Tuning a nanobody against a lumazine-binding protein

Our target is a protein annotated as lumazine-binding, from the bacterial family Oxalobacteraceae, and we may be looking at just one domain of it.

Here is the target: MGSEKLAVKDRQEILHIIDNYFQGIWEGDVAVLQSCFHPDTELFGEVRGQPYRKHLADYLDGVAARKSPQAAGEECRMRIVSIDVSHTVAMAKVSVPILGFNYVDYLSLVKLDEGWRIVSKVLSDVPA

And here is our starting nanobody: EVQLVESGGGLVQAGGSLRLSCVASGIDISLHMMAWYRQPPGNERDWVATIGLTWTGYADSVKGRFTVSRDNAKNTLYLQMNSLEPEDTATYYCWDSMTDIWGQGTLVTVSS

Co-folded model of the target and the binder:
Amino acid sequence: MGSEKLAVKDRQEILHIIDNYFQGIWEGDVAVLQSCFHPDTELFGEVRGQPYRKHLADYLDGVAARKSPQAAGEECRMRIVSIDVSHTVAMAKVSVPILGFNYVDYLSLVKLDEGWRIVSKVLSDVPA
Amino acid sequence: EVQLVESGGGLVQAGGSLRLSCVASGIDISLHMMAWYRQPPGNERDWVATIGLTWTGYADSVKGRFTVSRDNAKNTLYLQMNSLEPEDTATYYCWDSMTDIWGQGTLVTVSS
């Protein structure tokens, strides 16, 4: 009961974080996006054959500088593929098709004193 | 078994209103990002509206006229459609982003 009830609560909190993540991306809302992440988050991956590496602040600057999917009149087709929660750590795989890219993000999360936060984003622009 | 069932479609005059319902069974959708899509006759399926936990988004063609909402006590997603135009004629589908499940659709016909 206690262990299962805590796992349900943790999953619900992670769903709220991912919901805010999607909102921040679609609207281009830097403050909402920043609230999802630990300040020291690192982003790694590959986009169209090029290595991708950014500190969180650089990523957020990029979001602020680009036209948001909402402003571009795009469909909102983001979805959660899976969430795996183990005690105080979690992994979420999400699909983020925006701005001509078909991103897949692997988001690593940890449970901190202030709640769950994303600490790593590993991503690629994958073929559909 | 997870199911989404749309209802509330029908024939309506231009300028009229309809409210569509999407009842979920087999899952609790209160914490799910959900959406409405529509497929006009002979055309591809188009996105209409999305509802997250704390936010909503709308296609430009329906903004200001359509409102997506949910009633968690009834496990139901709604689409309120006002100021309907003949171009809104389509089969309307609800979609759950968490399960990637679609409903069977409900037909809306808007006559001029």

We number each chain sequentially, without an antibody numbering scheme. Every structure and binding outcome you will meet comes from a model, and none has been measured.

The site has two sides. One is helical, running from the target's Gln12 and Leu15 through His16, Asp19, Phe22 and Gln23 to Trp26. The other is a loop carrying Glu75, Cys76, Arg77 and Met78, which leads into a strand at Arg79 and Ile80. At the start, the binder's CDR1 and CDR2 mostly face the helical side, its framework Trp47 reaches the loop, and its CDR3 lies mainly against the strand. Each variant is built on the best design so far and compared with it.

1. We begin with T56I on the binder, and predicted affinity decreases. Thr56 sits in CDR2 and has no lasting contact with the target, yet with isoleucine there the model cannot place the binder reliably. Perhaps an exposed position prefers a polar side chain, but the contacts offer no explanation. We keep threonine.

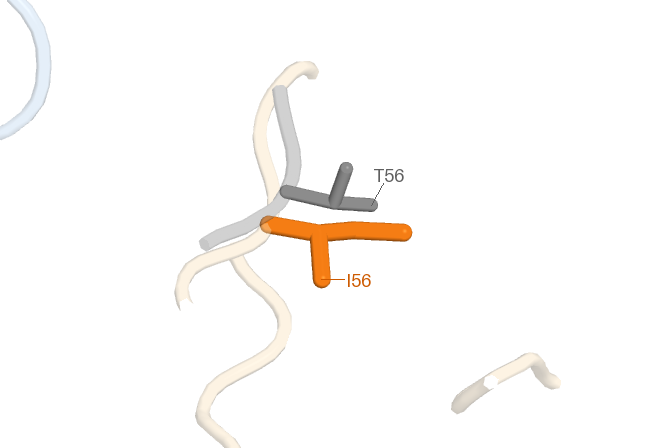
T56I, with no target residue near enough to draw; close-ups show the old side chain in gray, the new in orange and target residues in blue. Here and below, any dashes link polar atoms that lie close in one sampled model; only those that persist from model to model count as bonds in the text.

2. With T54N in place, the binder is predicted to fall far short of the best design so far. Thr54, also in CDR2, only grazes the target's Asp19, Asn20 and Gln23. Asparagine is polar too, but longer and unbranched, and no dependable complex emerges. Such faint contacts hardly account for so large a drop. Thr54 stays.

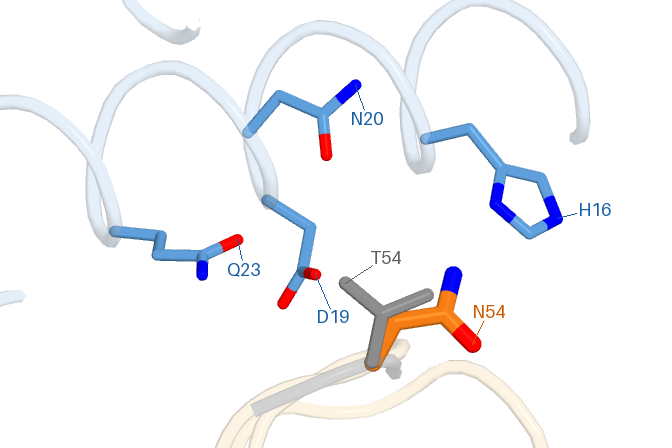
T54N laid onto the earlier design's pose, near the target's His16, Asp19, Asn20 and Gln23.

3. The complex bearing L31F, T50I and D100N is predicted to be tighter. In CDR1, Phe31 rests on the target's Gln12 and Leu15 as leucine did, but offers a broader face. In CDR2, Ile50 keeps threonine's contact with the target's Cys76. In CDR3, Asn100 only brushes the target's Arg79, where aspartate packed against it. Elsewhere, the binder's Leu53 gains contact with Leu15, and its Thr54 now hydrogen-bonds to Asp19. Closer seating on the helix may be the benefit, though we cannot credit any single mutation. All three go forward.

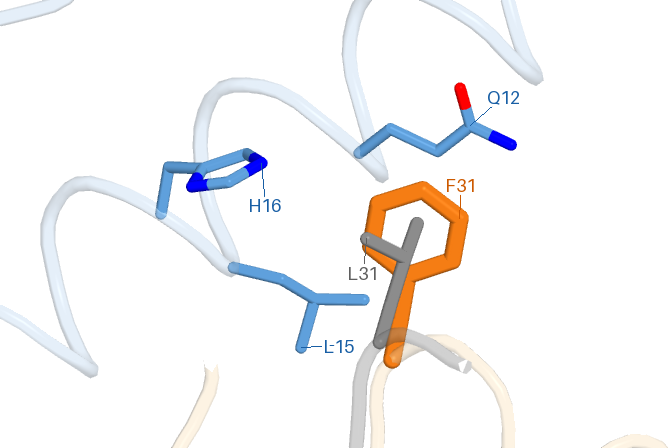
L31F beside the target's Gln12, Leu15 and His16.

4. If I had to sum up the prediction for W55N with N100W, it would be much worse. The binder's Trp55 spans the site, packing on Phe22, Gln23, Trp26 and Cys76 while hydrogen-bonding to Asp19. Asparagine cannot cover that surface. Meanwhile, a bulky ring arrives at position 100, which scarcely met Arg79, and the model finds no convincing pose. I suspect the loss of Trp55, but the mutations are not separated, and we keep neither.

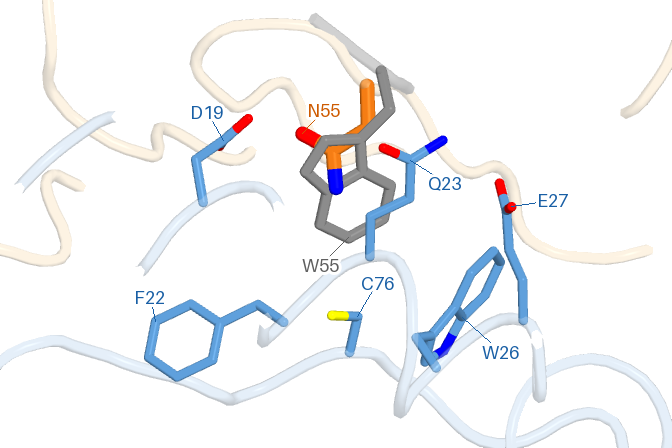
W55N on the earlier design's pose, among the target's Asp19, Phe22, Gln23, Trp26 and Cys76.

5. G52H and S97R render the binder far less potent in the model. In CDR2, Gly52 hardly reached the target's Asp19, whereas histidine hydrogen-bonds to it and packs on both it and Phe22. In CDR3, Arg97 trades serine's packing on the target's Arg79 for a hydrogen bond to the Met78 backbone. There are other gains, including a bond from the binder's Tyr37 to Glu75, but its Trp47 and Trp55 both lose Cys76. The added bulk may be prying those rings off the loop. We drop both mutations.

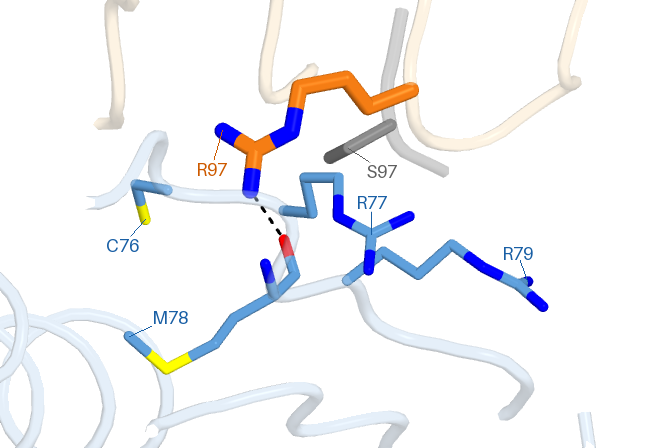
S97R next to the target's Cys76, Arg77, Met78 and Arg79.

6. Now we put T54N and T99H on the binder, and predicted affinity increases. Asn54 hydrogen-bonds to the target's His16, where threonine bonded to Asp19. Position 99, in CDR3, makes no steady contact before or after. The binder's Met33 gains packing on Met78, while Leu53 lets go of Leu15 and Trp55 loses a bond to the Asp19 backbone. Remember that T54N alone fared very badly on the starting design. The difference may come from His99 or from the mutations adopted in between. We carry both forward.

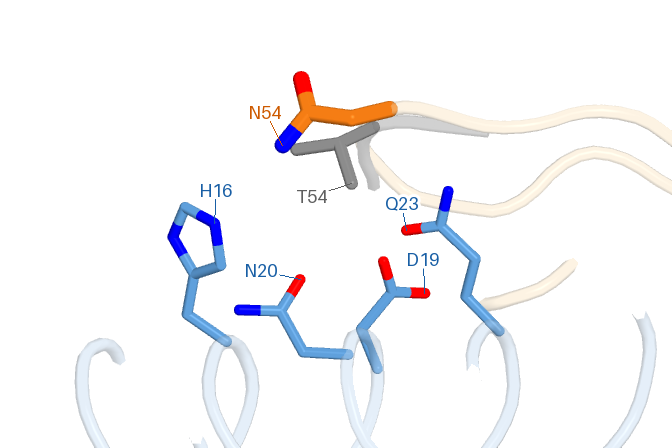
T54N with the target's His16, Asp19, Asn20 and Gln23.

7. With N54D and S97H in place, the binder is expected to underperform the best design so far. Asp54 keeps the hydrogen bond to the target's His16, but brings a negative charge near Asp19. His97 leaves the target's Arg79 to pack on Arg77 and bond to the Met78 backbone. Either charge repulsion or the lost Arg79 contact could be responsible. Neither mutation stays.

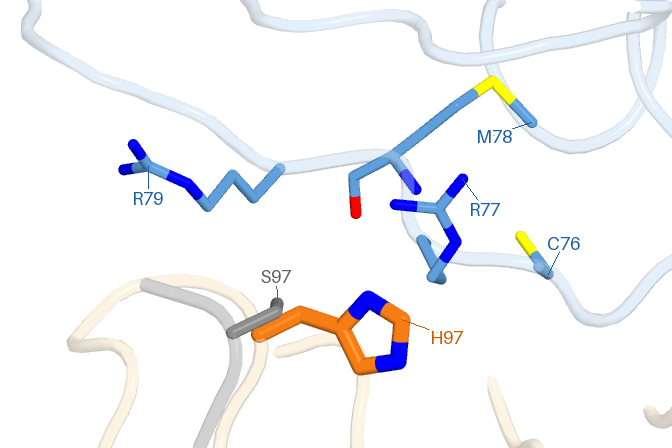
S97H alongside the target's Cys76, Arg77, Met78 and Arg79.

8. The complex bearing F31S, G52N and W55Q is predicted to be far looser, and its arrangement is uncertain. We remove the binder's ring on Gln12 and Leu15, remove its ring across Phe22, Gln23, Trp26 and Cys76, and add a side chain beside Asp19. Small or flexible polar groups are probably poor substitutes for that aromatic packing. We discard all three.

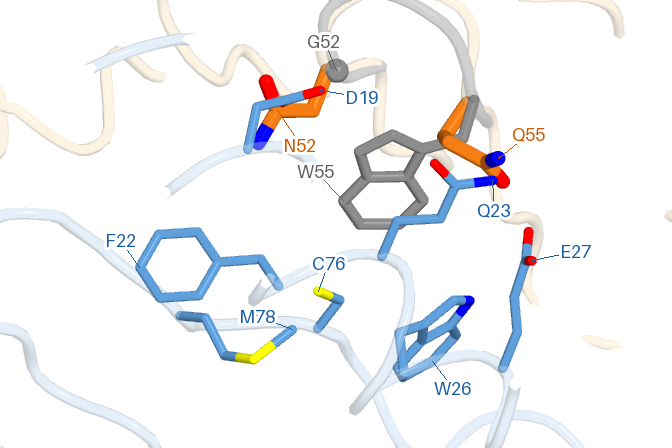
W55Q and G52N overlaid on the earlier design's pose, with target residues including Asp19, Phe22, Gln23 and Trp26.

9. My verdict on M33K with S97D, going by the model, is much worse. Met33, in CDR1, packs on the target's Phe22 and Met78. Lysine keeps Phe22 but meets Met78 through a backbone hydrogen bond instead. Asp97 stays against the target's Arg79 and bonds to the Ile80 backbone, which sounds attractive. However, the binder's Trp55 loses Cys76 and its Met98 loses Ile80. Burying charge beside nonpolar residues may cost more than the new bonds repay. We keep Met33 and Ser97.

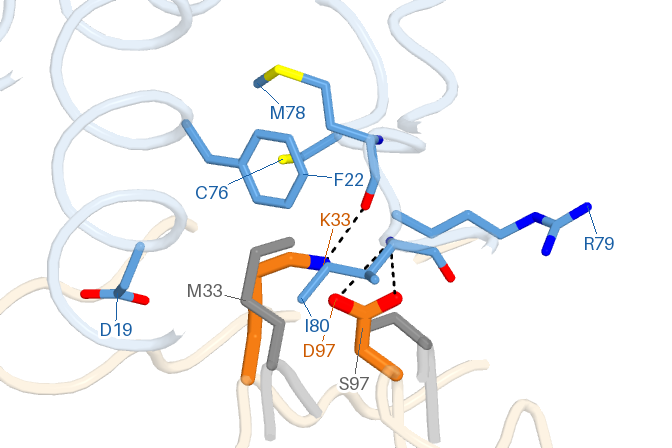
M33K and S97D near the target's Phe22, Met78, Arg79 and Ile80.

10. G52R and W95D make the binder a much weaker partner in the prediction, with no trustworthy pose. Arginine might seem a good match for the target's Asp19, and aspartate for its Arg79. But arginine needs far more room than Gly52, and Asp95 gives up the CDR3 ring that lay against Arg79. Opposite charges on paper apparently do not make up for shape. We set both aside.

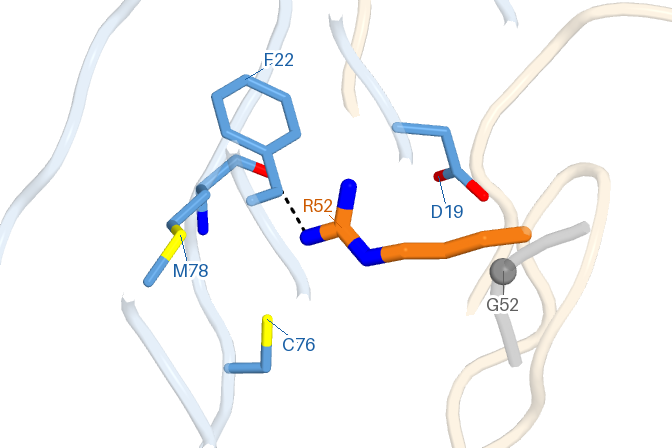
G52R among the target's Asp19, Phe22, Cys76 and Met78.

11. Next comes I50T on the binder, and predicted affinity decreases sharply. Ile50 packs on the target's Cys76, and with the smaller, more polar threonine the model cannot settle on a complex. Yet threonine made that same contact in the starting design, so the contacts alone do not explain the drop. Ile50 stays.

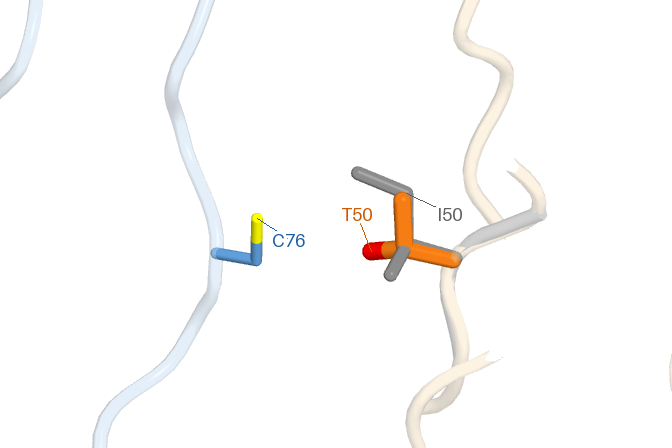
I50T placed on the earlier design's pose, beside the target's Cys76.

12. With M33F, L53R and S97R in place, the binder is predicted to do far worse, and it has no reliable placement. A rigid ring replaces the flexible methionine on the target's Phe22 and Met78. One arginine replaces the leucine lying on His16 and Asp19, and another replaces the serine against Arg79. Crowding and charge repulsion are both plausible causes. We keep none of these.

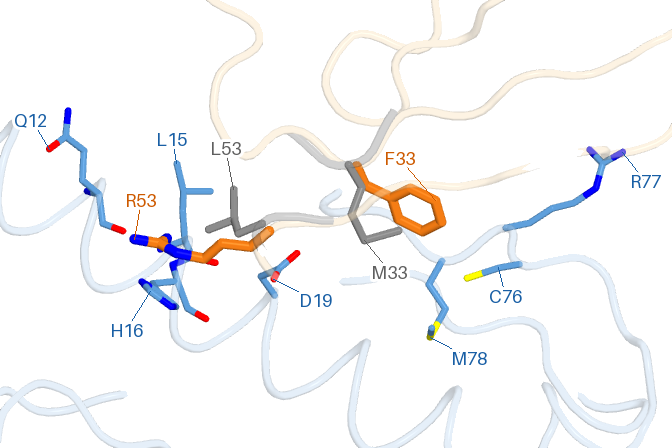
M33F and L53R superimposed on the earlier design's pose, with target residues including Leu15, His16, Asp19 and Met78.

13. The complex bearing I50T and G57A is predicted to be tighter. Thr50 packs on the target's Cys76, just as isoleucine did. In CDR2, Gly57 only skimmed the target's Trp26, and alanine's methyl group now rests on it. The binder's Asp46 also comes near the like-charged Glu75, a possible drawback. Because I50T alone did so poorly on this same design, we can credit Ala57 with the turnaround. It may fill a small gap or steady the backbone. Both mutations go forward.

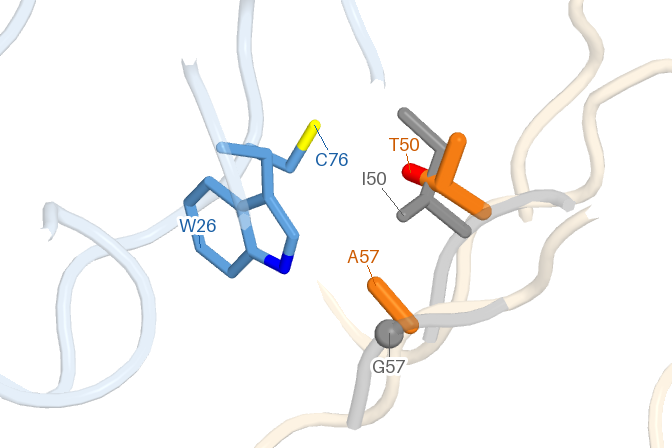
I50T and G57A with the target's Trp26 and Cys76.

14. In a word, the prediction for F31M is neutral. Methionine keeps the binder's contact with the target's Gln12 but loses Leu15. That suggests some latitude among sizeable nonpolar side chains here. With nothing gained, we keep Phe31.

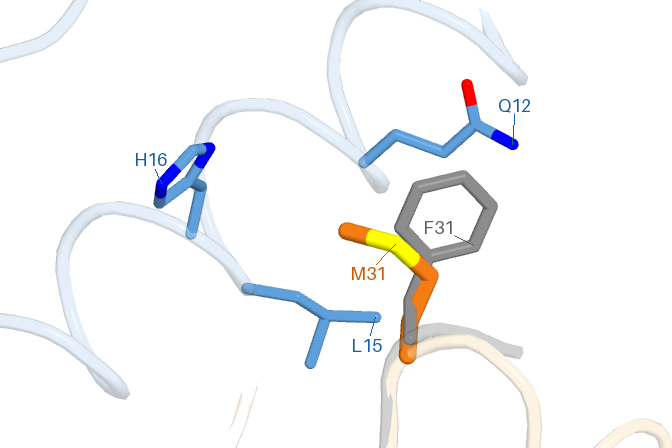
F31M facing the target's Gln12, Leu15 and His16.

15. F31W, G52I and W95L render the binder far less potent in the model, and its pose is unresolved. We enlarge the ring on the target's Gln12 and Leu15, insert a branched side chain beside Asp19, and shrink the group against Arg79. Every variant that fills position 52 has fared very badly, which hints at a lack of room, though each carries other mutations too. We drop all three.

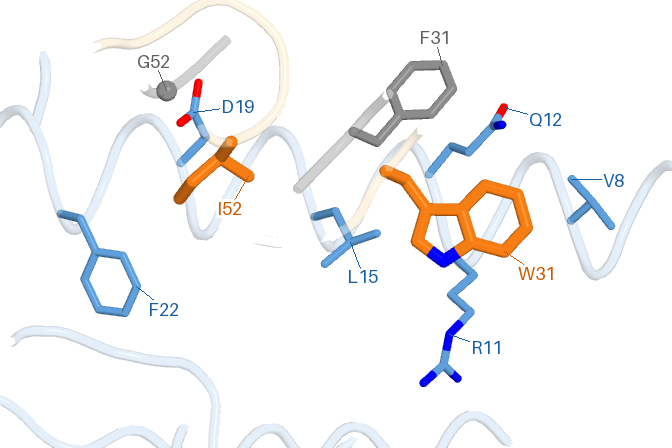
F31W and G52I with target residues including Gln12, Leu15, Asp19 and Phe22.

16. We put L53R, N54Y and S97E on the binder, and predicted affinity decreases steeply. The binder also adopts a different pose. Arg53 keeps its backbone bond to the target's Asp19 but now packs on Gln23. Tyr54 leaves His16 for Gln23, Trp26, Glu27, Cys76 and Met78, hydrogen-bonding to Glu27. Glu97 moves from Arg79 all the way to His16. These new contacts apparently cannot replace the earlier fit, and we keep none of the mutations.

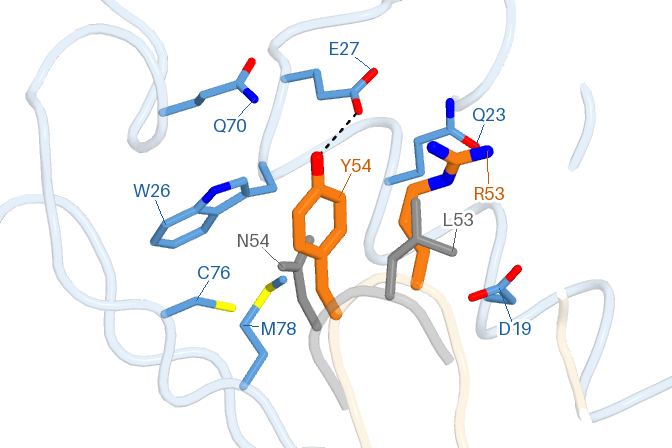
N54Y and L53R, with the old binder laid onto the new pose, near the target's Asp19, Gln23, Trp26 and Glu27.

17. With M98V in place, the binder is predicted to outbind the best design so far. Met98, in CDR3, packs on the target's Leu15, Ile80 and Ile83, and valine keeps only Leu15. But next door, the binder's Ser97 gains a backbone-to-backbone hydrogen bond with Ile80. Valine favors an extended backbone, and its shorter side chain may let CDR3 draw closer to the target's strand. We keep it.

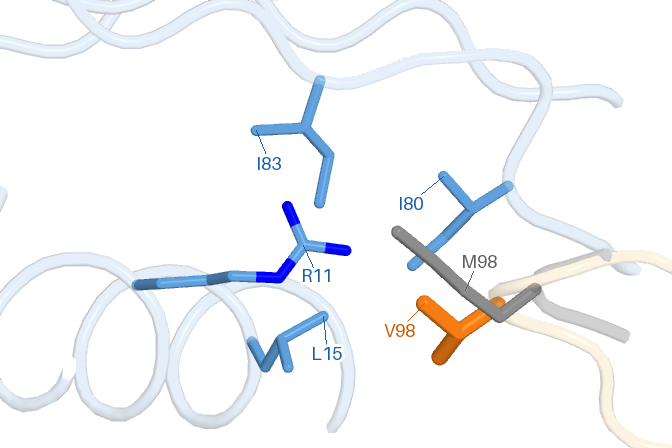
M98V near the target's Arg11, Leu15, Ile80 and Ile83.

That gives us our best design overall, which carries L31F, T54N, G57A, M98V, T99H and D100N. It is predicted to bind far better than the starting nanobody, and the model is confident about its interface.

Here is its sequence: EVQLVESGGGLVQAGGSLRLSCVASGIDISFHMMAWYRQPPGNERDWVATIGLNWTAYADSVKGRFTVSRDNAKNTLYLQMNSLEPEDTATYYCWDSVHNIWGQGTLVTVSS

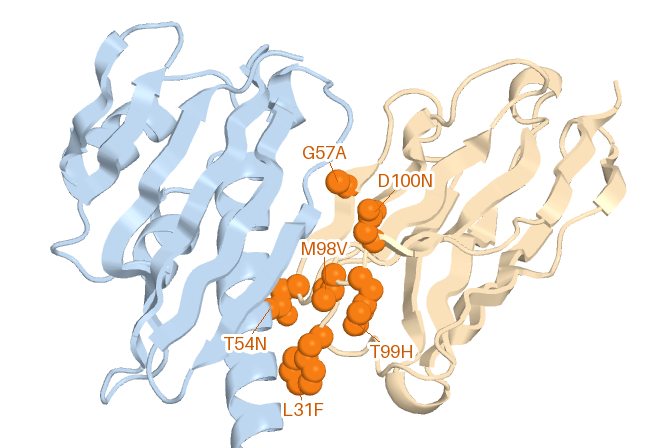
The final complex, with the target in pale blue, the binder in pale orange and side chains that differ from the start as orange spheres.

So what does this target want? On the helical side, the predictions favor a sizeable nonpolar residue at binder position 31 against Gln12 and Leu15, and Leu53 lying on His16 and Asp19 with its backbone bonded to Asp19. Between helix and loop, they favor a flexible, uncharged Met33 on Phe22 and Met78, and the broad ring of Trp55 reaching from Asp19 to Trp26 and Cys76. The binder's Trp47 and Thr50 also hold Cys76, with Thr50 supported by a small Ala57 on Trp26. Along the strand, they favor Trp95 and a small Ser97 against Arg79, with a compact Val98 on Leu15 and a backbone bond from Ser97 to Ile80.

The predictions discourage adding a side chain at Gly52, putting bulk or charge at Ser97, and replacing Trp55 or Trp95, although that evidence comes from combined mutations. They also disfavor isoleucine at 56. Positions 50 and 54 depend on the rest of the binder, so judge them in context. Above all, the predictions favor small adjustments that preserve the existing packing over new hydrogen bonds or charges that disturb it.